# Mutating a nanobody against a bacterial DUF86 protein

The surface this nanobody covered on its target, a bacterial DUF86 domain-containing protein, was a largely hydrophobic patch of helices, bordered by a loop with acidic side chains. Every structure and every verdict on binding below came from computation, not from experiment.

Target sequence: MNRDKVYIEHIIECIEKVEEMSLEGKGAFLDNYKVRDVILRNLQVMAESTQRISQDMKESNPNVKWSQISGFRNVLVHEYMGLDMELVWAVIENDIPILKKTIKNISKKL

Starting nanobody: DVQLQASGGGSVQAGGSLRLSCVASQNIFRGFTTGWYRQVPGSQRERVALIFLNFIWVAGSVEGRFTISRDNAKNSIYLQMNNLKPEDSAVYYCRAKNGKQYWGQGTQVTVSS

In silico complex, binder last:
Amino acid sequence: MNRDKVYIEHIIECIEKVEEMSLEGKGAFLDNYKVRDVILRNLQVMAESTQRISQDMKESNPNVKWSQISGFRNVLVHEYMGLDMELVWAVIENDIPILKKTIKNISKKL
Amino acid sequence: DVQLQASGGGSVQAGGSLRLSCVASQNIFRGFTTGWYRQVPGSQRERVALIFLNFIWVAGSVEGRFTISRDNAKNSIYLQMNNLKPEDSAVYYCRAKNGKQYWGQGTQVTVSS
Repeated sequence: MNRDKVYIEHIIECIEKVEEMSLEGKGAFLDNYKVRDVILRNLQVMAESTQRISQDMKESNPNVKWSQISGFRNVLVHEYMGLDMELVWAVIENDIPILKKTIKNISKKL
Repeated sequence: DVQLQASGGGSVQAGGSLRLSCVASQNIFRGFTTGWYRQVPGSQRERVALIFLNFIWVAGSVEGRFTISRDNAKNSIYLQMNNLKPEDSAVYYCRAKNGKQYWGQGTQVTVSS
């Protein structure tokens, strides 16, 4: 099985869970730790999966900000303290929908 | 408590450039999310650019034109603003947050057509 296909499908699954939990909005994200922890876990797994995508796939899809996602993963894993959840919400609100669209287009070609 | 002092605002014509600076009274590298917000009268402050460690977020409306940076040795963050547009006119505020948030005094940016 194509290893990139497995990780692409994983990324999509994680994004869909983030979107589902985000339906309750920014207030729920900031105030409900159960909603927030599910979102943060899926964002971390999503970002980790992008690190496993082959270099050839990444070079063929430069519209995805691969290095920014890798930087985001490192922040979520290593320096959780001090991370402003409003920064995370800005990523969810503005960047995740764009990533979803791009990753789904990649998935159609596999 | 962290004290922040912003500077570098001014008046420029459209297409021009400005560089904002914000100096903190203590180290703001680890444990703080920092960055720049802006506000026009009658509106809420909006996020312009944020930085946490090496992760940078920039608002779509200024992407490609504005660059945030940090100098940890000087406890400073900067906003390089290029290709300025009249809609960039606002009071710009720096902020640092480590659970509690701290704001600098605003610096006015005015872009004339």

Residues are numbered sequentially along each chain, without an antibody numbering scheme. Each step mutated the template, meaning the best nanobody up to that point, and was compared with it.

Step 1. F32Y/F55Y was strongly disfavored by the calculation. In the template, F32 of CDR1 only grazed target G82, while F55 of CDR2 nestled among target Q68, F72, L87 and V91. Each ring gained a hydroxyl, but the variant could not be placed reliably on the target, and neither mutation could be singled out.

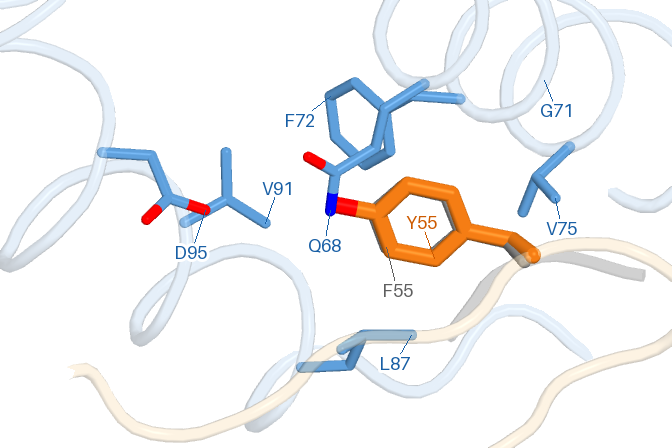
F55Y beside target Q68, F72, L87 and V91, with the old side chain in gray, the new one in orange and target residues in blue. The close-ups each come from a single predicted structure, whose polar contacts are dashed; a bond that most other predictions lack is treated as absent in the text.

Step 2. W57Y, in CDR2, was predicted to bind much more weakly. The tryptophan had rested against target L87 and A90. Tyrosine offered a smaller ring for that nonpolar surface, though with no dependable binding pose, the cause remained unclear.

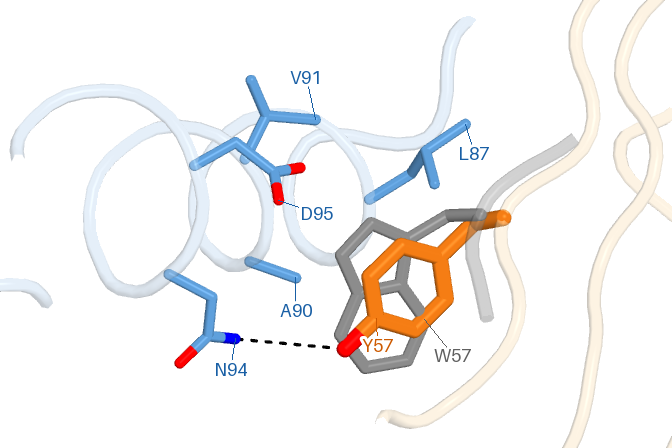
W57Y near target L87, A90 and N94.

Step 3. The predicted effect of W57F was also strongly negative. Phenylalanine lacked both the breadth and the hydrogen-bonding NH of the tryptophan that lay on target L87 and A90, and no trustworthy complex emerged. Neither smaller aromatic could replace tryptophan in this template.

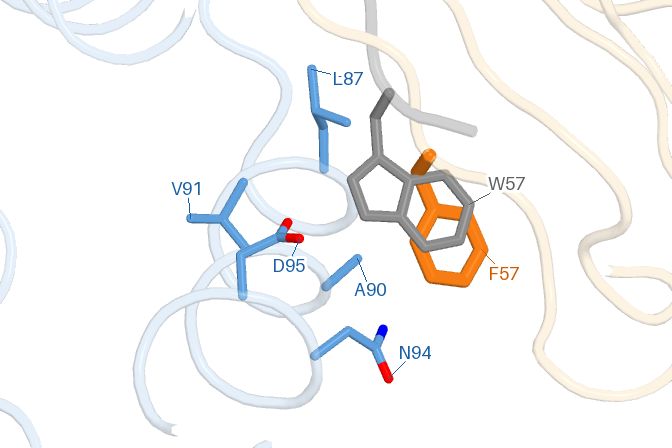
W57F near target L87, A90 and V91.

Step 4. The calculation heavily disfavored R30H/F55Q. The pair removed the CDR1 arginine that formed a salt bridge with target E79 and put a polar amide where F55 had met target F72, L87 and V91. Either change could have been costly, and the variant's position was too uncertain to separate them.

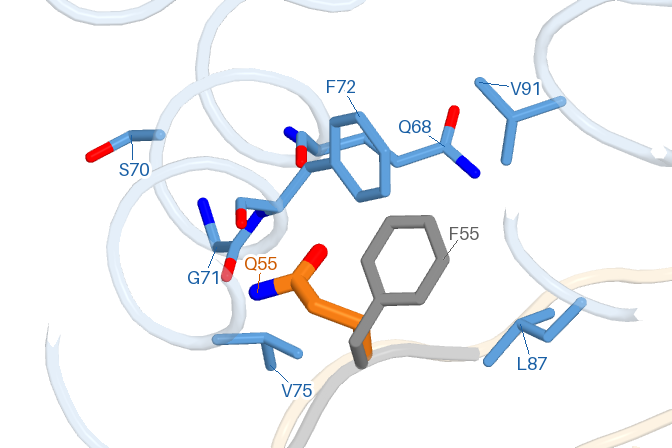
F55Q, overlaid on the template's pose, with target Q68, F72, L87 and V91.

Step 5. With T33L, binding was predicted to be far weaker. This CDR1 threonine had hydrogen-bonded to the backbone of target G82 and D84 and touched D84 and L87. No reliable pose was found, perhaps because a larger, wholly nonpolar side chain fitted poorly against that polar loop.

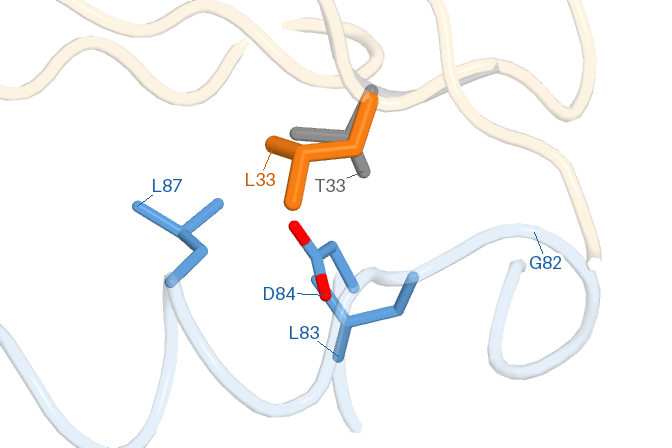
T33L, overlaid on the template's pose, with target G82, D84 and L87.

Step 6. F55L/I56V had a large negative predicted effect. It took away the ring beside target F72, L87 and V91 and shortened the neighboring CDR2 residue, whose backbone had bonded to target Q68. Valine could in principle keep that bond, but the model gave no credible arrangement in which to check.

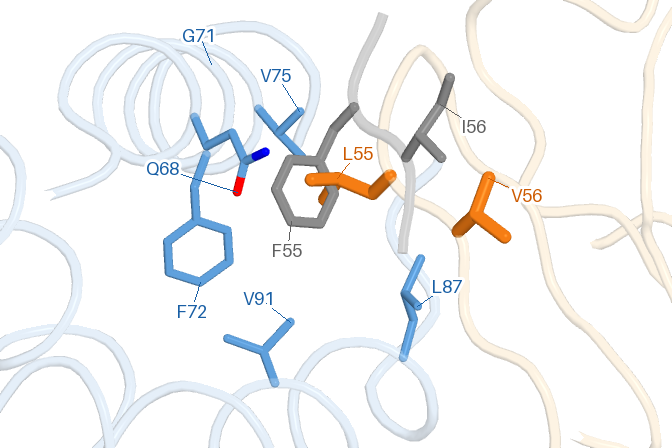
F55L/I56V beside target Q68, F72, L87 and V91.

Step 7. R30T was sharply disfavored by the calculation. Short, neutral threonine could not reproduce the arginine's salt bridge with target E79, and the nanobody no longer docked convincingly. Along with step 4, this suggested that the starting design relied on that charge pair.

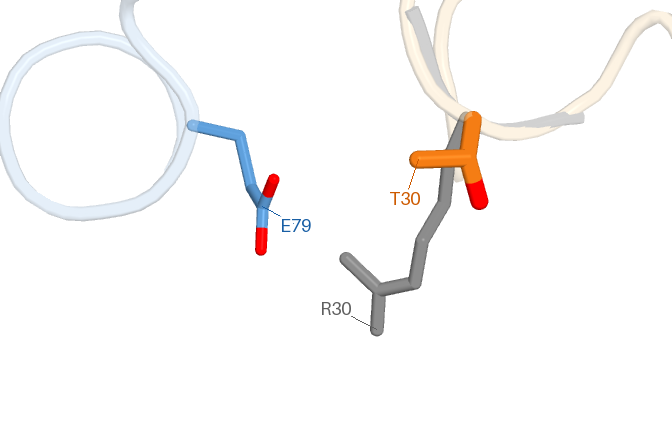
R30T, overlaid on the template's pose, with target E79.

Step 8. F55I was predicted to bind more weakly. Isoleucine kept the position hydrophobic but replaced the flat ring among target Q68, F72, L87 and V91 with a smaller, branched group. The pose was uncertain, but the result hinted that shape mattered here as well as hydrophobicity.

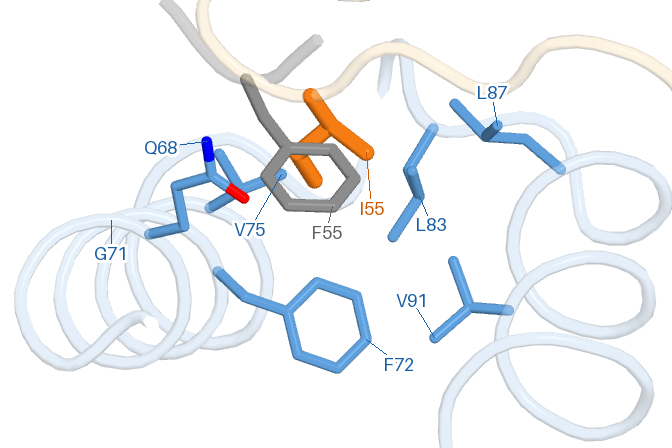
F55I among target Q68, F72, L87 and V91.

Step 9. For L50M/W57F, the predicted effect was strongly negative, again without a reliable complex. Both CDR2 residues had leaned on target L87, with W57 also reaching target A90. Since W57F had fared badly alone, little could be learned about the more flexible methionine.

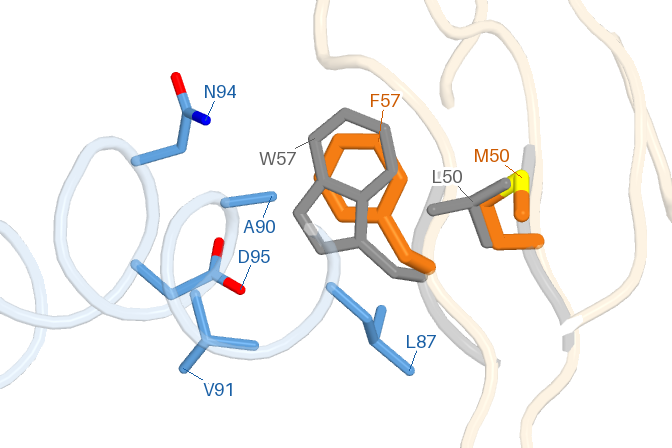
L50M/W57F, overlaid on the template's pose, with target L87, A90 and V91.

Step 10. F52Q was favored by the calculation and became the template. The CDR2 phenylalanine had lain against target V75, E79, G82 and L83. Glutamine kept touching V75 and E79 and hydrogen-bonded to the G82 backbone, so an amide probably suited this partly polar spot better. Elsewhere in the nanobody, L53 and F55 gained contact with target V75, the G31 backbone bonded to target E79, and T33 lost its bonds to the target backbone.

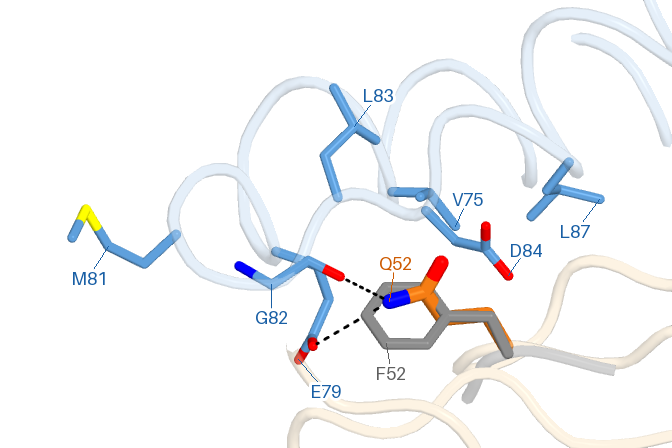
F52Q beside target V75, E79, G82 and L83.

Step 11. F55Y/W57Y was predicted to bind more weakly than the new template. Y55 gained a hydrogen bond to target D95 but lost touch with target V75. At position 57, tryptophan had by now been contacting target N94 and bonding to D95; tyrosine bonded to N94 instead and stayed on target L87 and A90. The new bonds evidently did not make up for what the pair gave away.

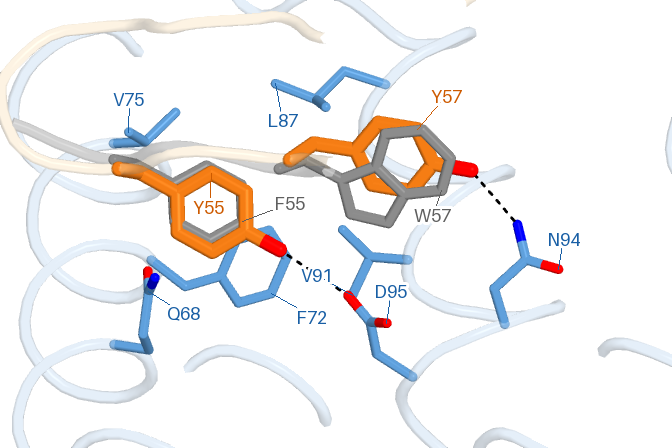
F55Y/W57Y with target V75, L87, N94 and D95.

Step 12. The calculation strongly disfavored F55L. Leucine still reached target F72, L87 and V91, but no longer Q68, G71 or V75. The nanobody shifted: its Q52 left target V75 and E79 for L83 and the D84 backbone, and its G31 lost the bond to E79. The full ring appeared necessary to fill the site and hold the pose.

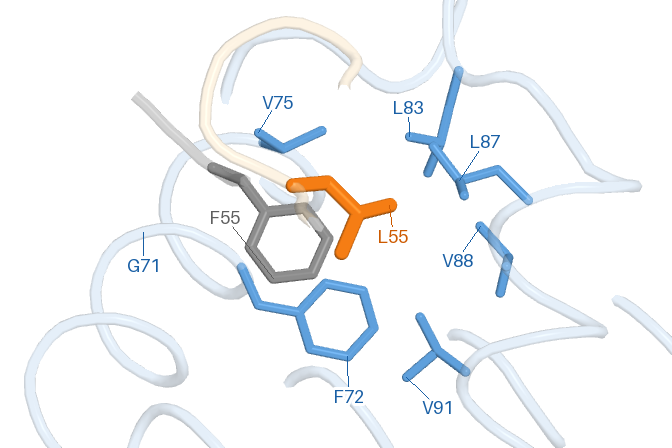
F55L among target G71, F72, V75, L87 and V91.

Step 13. F32D/T33N had a negative predicted effect. F32 had only brushed target E79, and the aspartate, a negative charge near an acidic loop, found no lasting partner. N33 bonded to the target's G82 backbone and stayed against D84, but gave up threonine's contact with L87. The salt bridge from nanobody K97 to target D84 and the bond from nanobody G31 to target E79 also disappeared, which may have contributed.

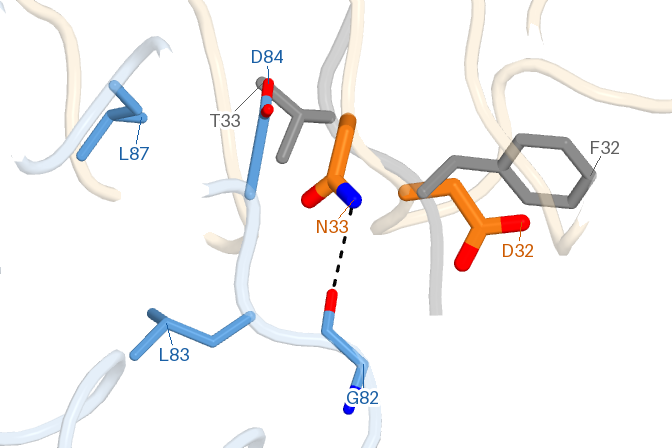
F32D/T33N near target G82, D84 and L87.

Step 14. W57Y/N98Y was predicted to bind more tightly, and both mutations were carried forward. In CDR3, N98 had made no persistent contact, whereas Y98 hydrogen-bonded to target E79 and lay against target M81 and G82. Nanobody G31 and Q52 let go of E79. Y57 remained on target L87 and A90, trading tryptophan's bond with D95 for one with N94. Given steps 2 and 11, the added CDR3 contacts were the likelier source of the gain, but N98Y was never tested alone.

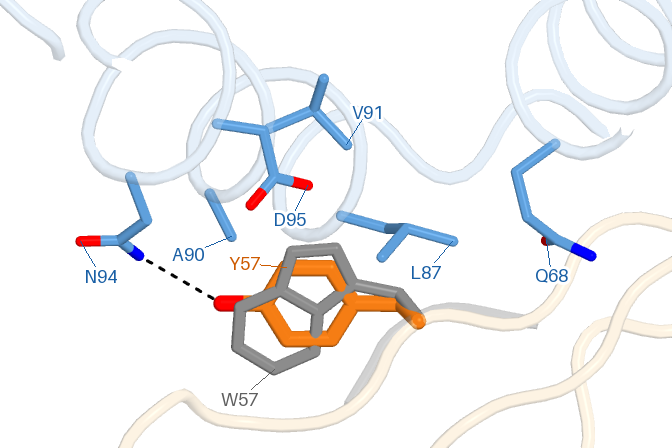
W57Y beside target L87, A90, N94 and D95.

Step 15. G31T/T33S left predicted binding about the same, so the template stayed. G31 had been at the fringe of target E79, and threonine made no stable contact. S33 remained against target D84 and added a hydrogen bond to it, while nanobody K97 lost its salt bridge to that residue. The two effects may have canceled.

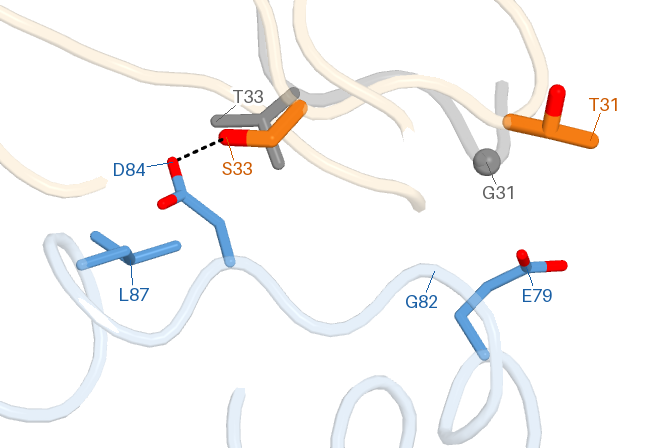
G31T/T33S near target E79, G82 and D84.

Step 16. The predicted effect of I56P was large and negative. The isoleucine's backbone had hydrogen-bonded to target Q68, which proline scarcely reached. Proline has no backbone NH and restricts loop shape, either of which could explain the lost bond. Nanobody Y98 also lost its bond to target E79.

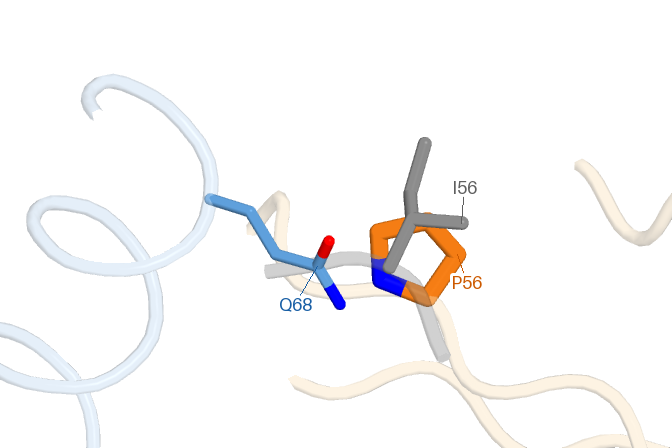
I56P next to target Q68.

Step 17. Q52Y/L53G was predicted to bind far more weakly, and its placement was unresolved. A bulky ring replaced the amide that bonded to the target's G82 backbone, while glycine removed the CDR2 side chain covering target N74, V75, H78 and E79. Either loss was a plausible cause.

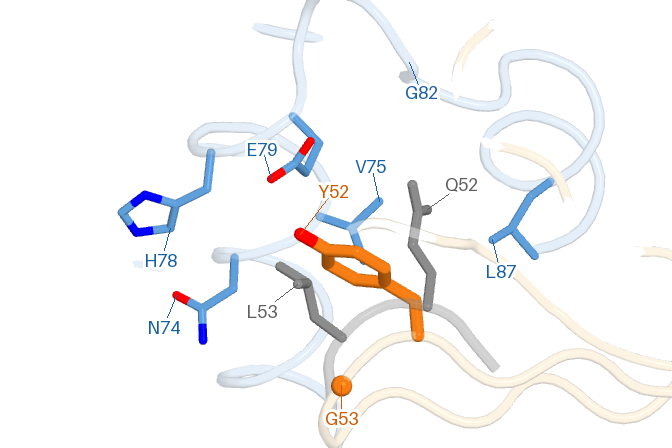
Q52Y/L53G with target N74, V75, H78, E79 and G82.

Step 18. I56T/Y98P was disfavored by the calculation. T56 kept the backbone bond to target Q68 and added a further hydrogen bond to it, but P98 retained none of tyrosine's contacts with target E79, M81 and G82. A salt bridge formed between nanobody R47 and target E93, while the one between nanobody K97 and target D84 broke. The CDR3 losses probably outweighed the gains, though the mutations were not separated.

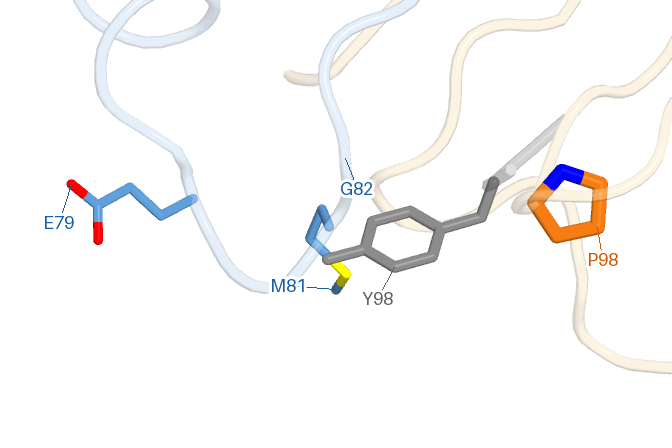
Y98P near target E79, M81 and G82.

The best design overall was the template from step 14, carrying F52Q/W57Y/N98Y. It was predicted to bind far more tightly than the starting nanobody, with moderate confidence in the modeled interface.

Final nanobody: DVQLQASGGGSVQAGGSLRLSCVASQNIFRGFTTGWYRQVPGSQRERVALIQLNFIYVAGSVEGRFTISRDNAKNSIYLQMNNLKPEDSAVYYCRAKYGKQYWGQGTQVTVSS

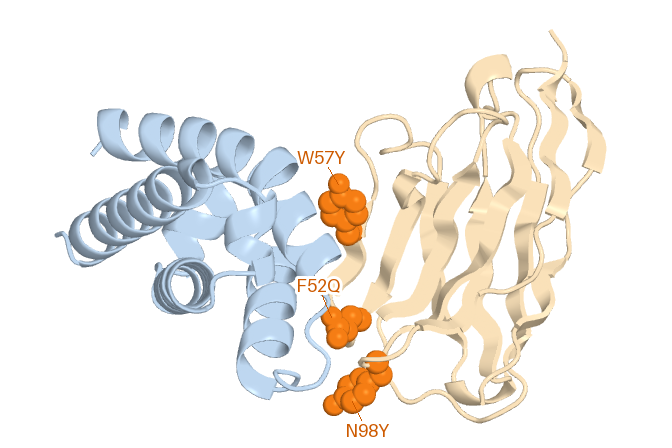
The whole final complex, with the target in pale blue, the nanobody in pale orange and side chains that differ from the start as orange spheres.

On the target's helices, the predictions favored a hydrophobic CDR2: phenylalanine at nanobody position 55 against target F72, V75, L87 and V91, with L50 and L53 covering neighboring surface. Position 56 was best left able to bond through its backbone to target Q68. Position 57 suited a hydrogen-bonding aromatic over target L87 and A90, although tyrosine appeared in a favored design only alongside Q52 and Y98.

Along the target's loop, the predictions favored polar partners: glutamine at nanobody position 52 for the G82 backbone, a small hydroxyl side chain at 33 beside D84, and probably tyrosine at 98 for E79 and M81. The final model also kept salt bridges from nanobody R95 and K97 to target D84, and from framework E63 to target K65. The changes to avoid, by these calculations, were aliphatic replacements at 55, leucine at 33, proline at 56 and, at least in the starting design, loss of the arginine at 30.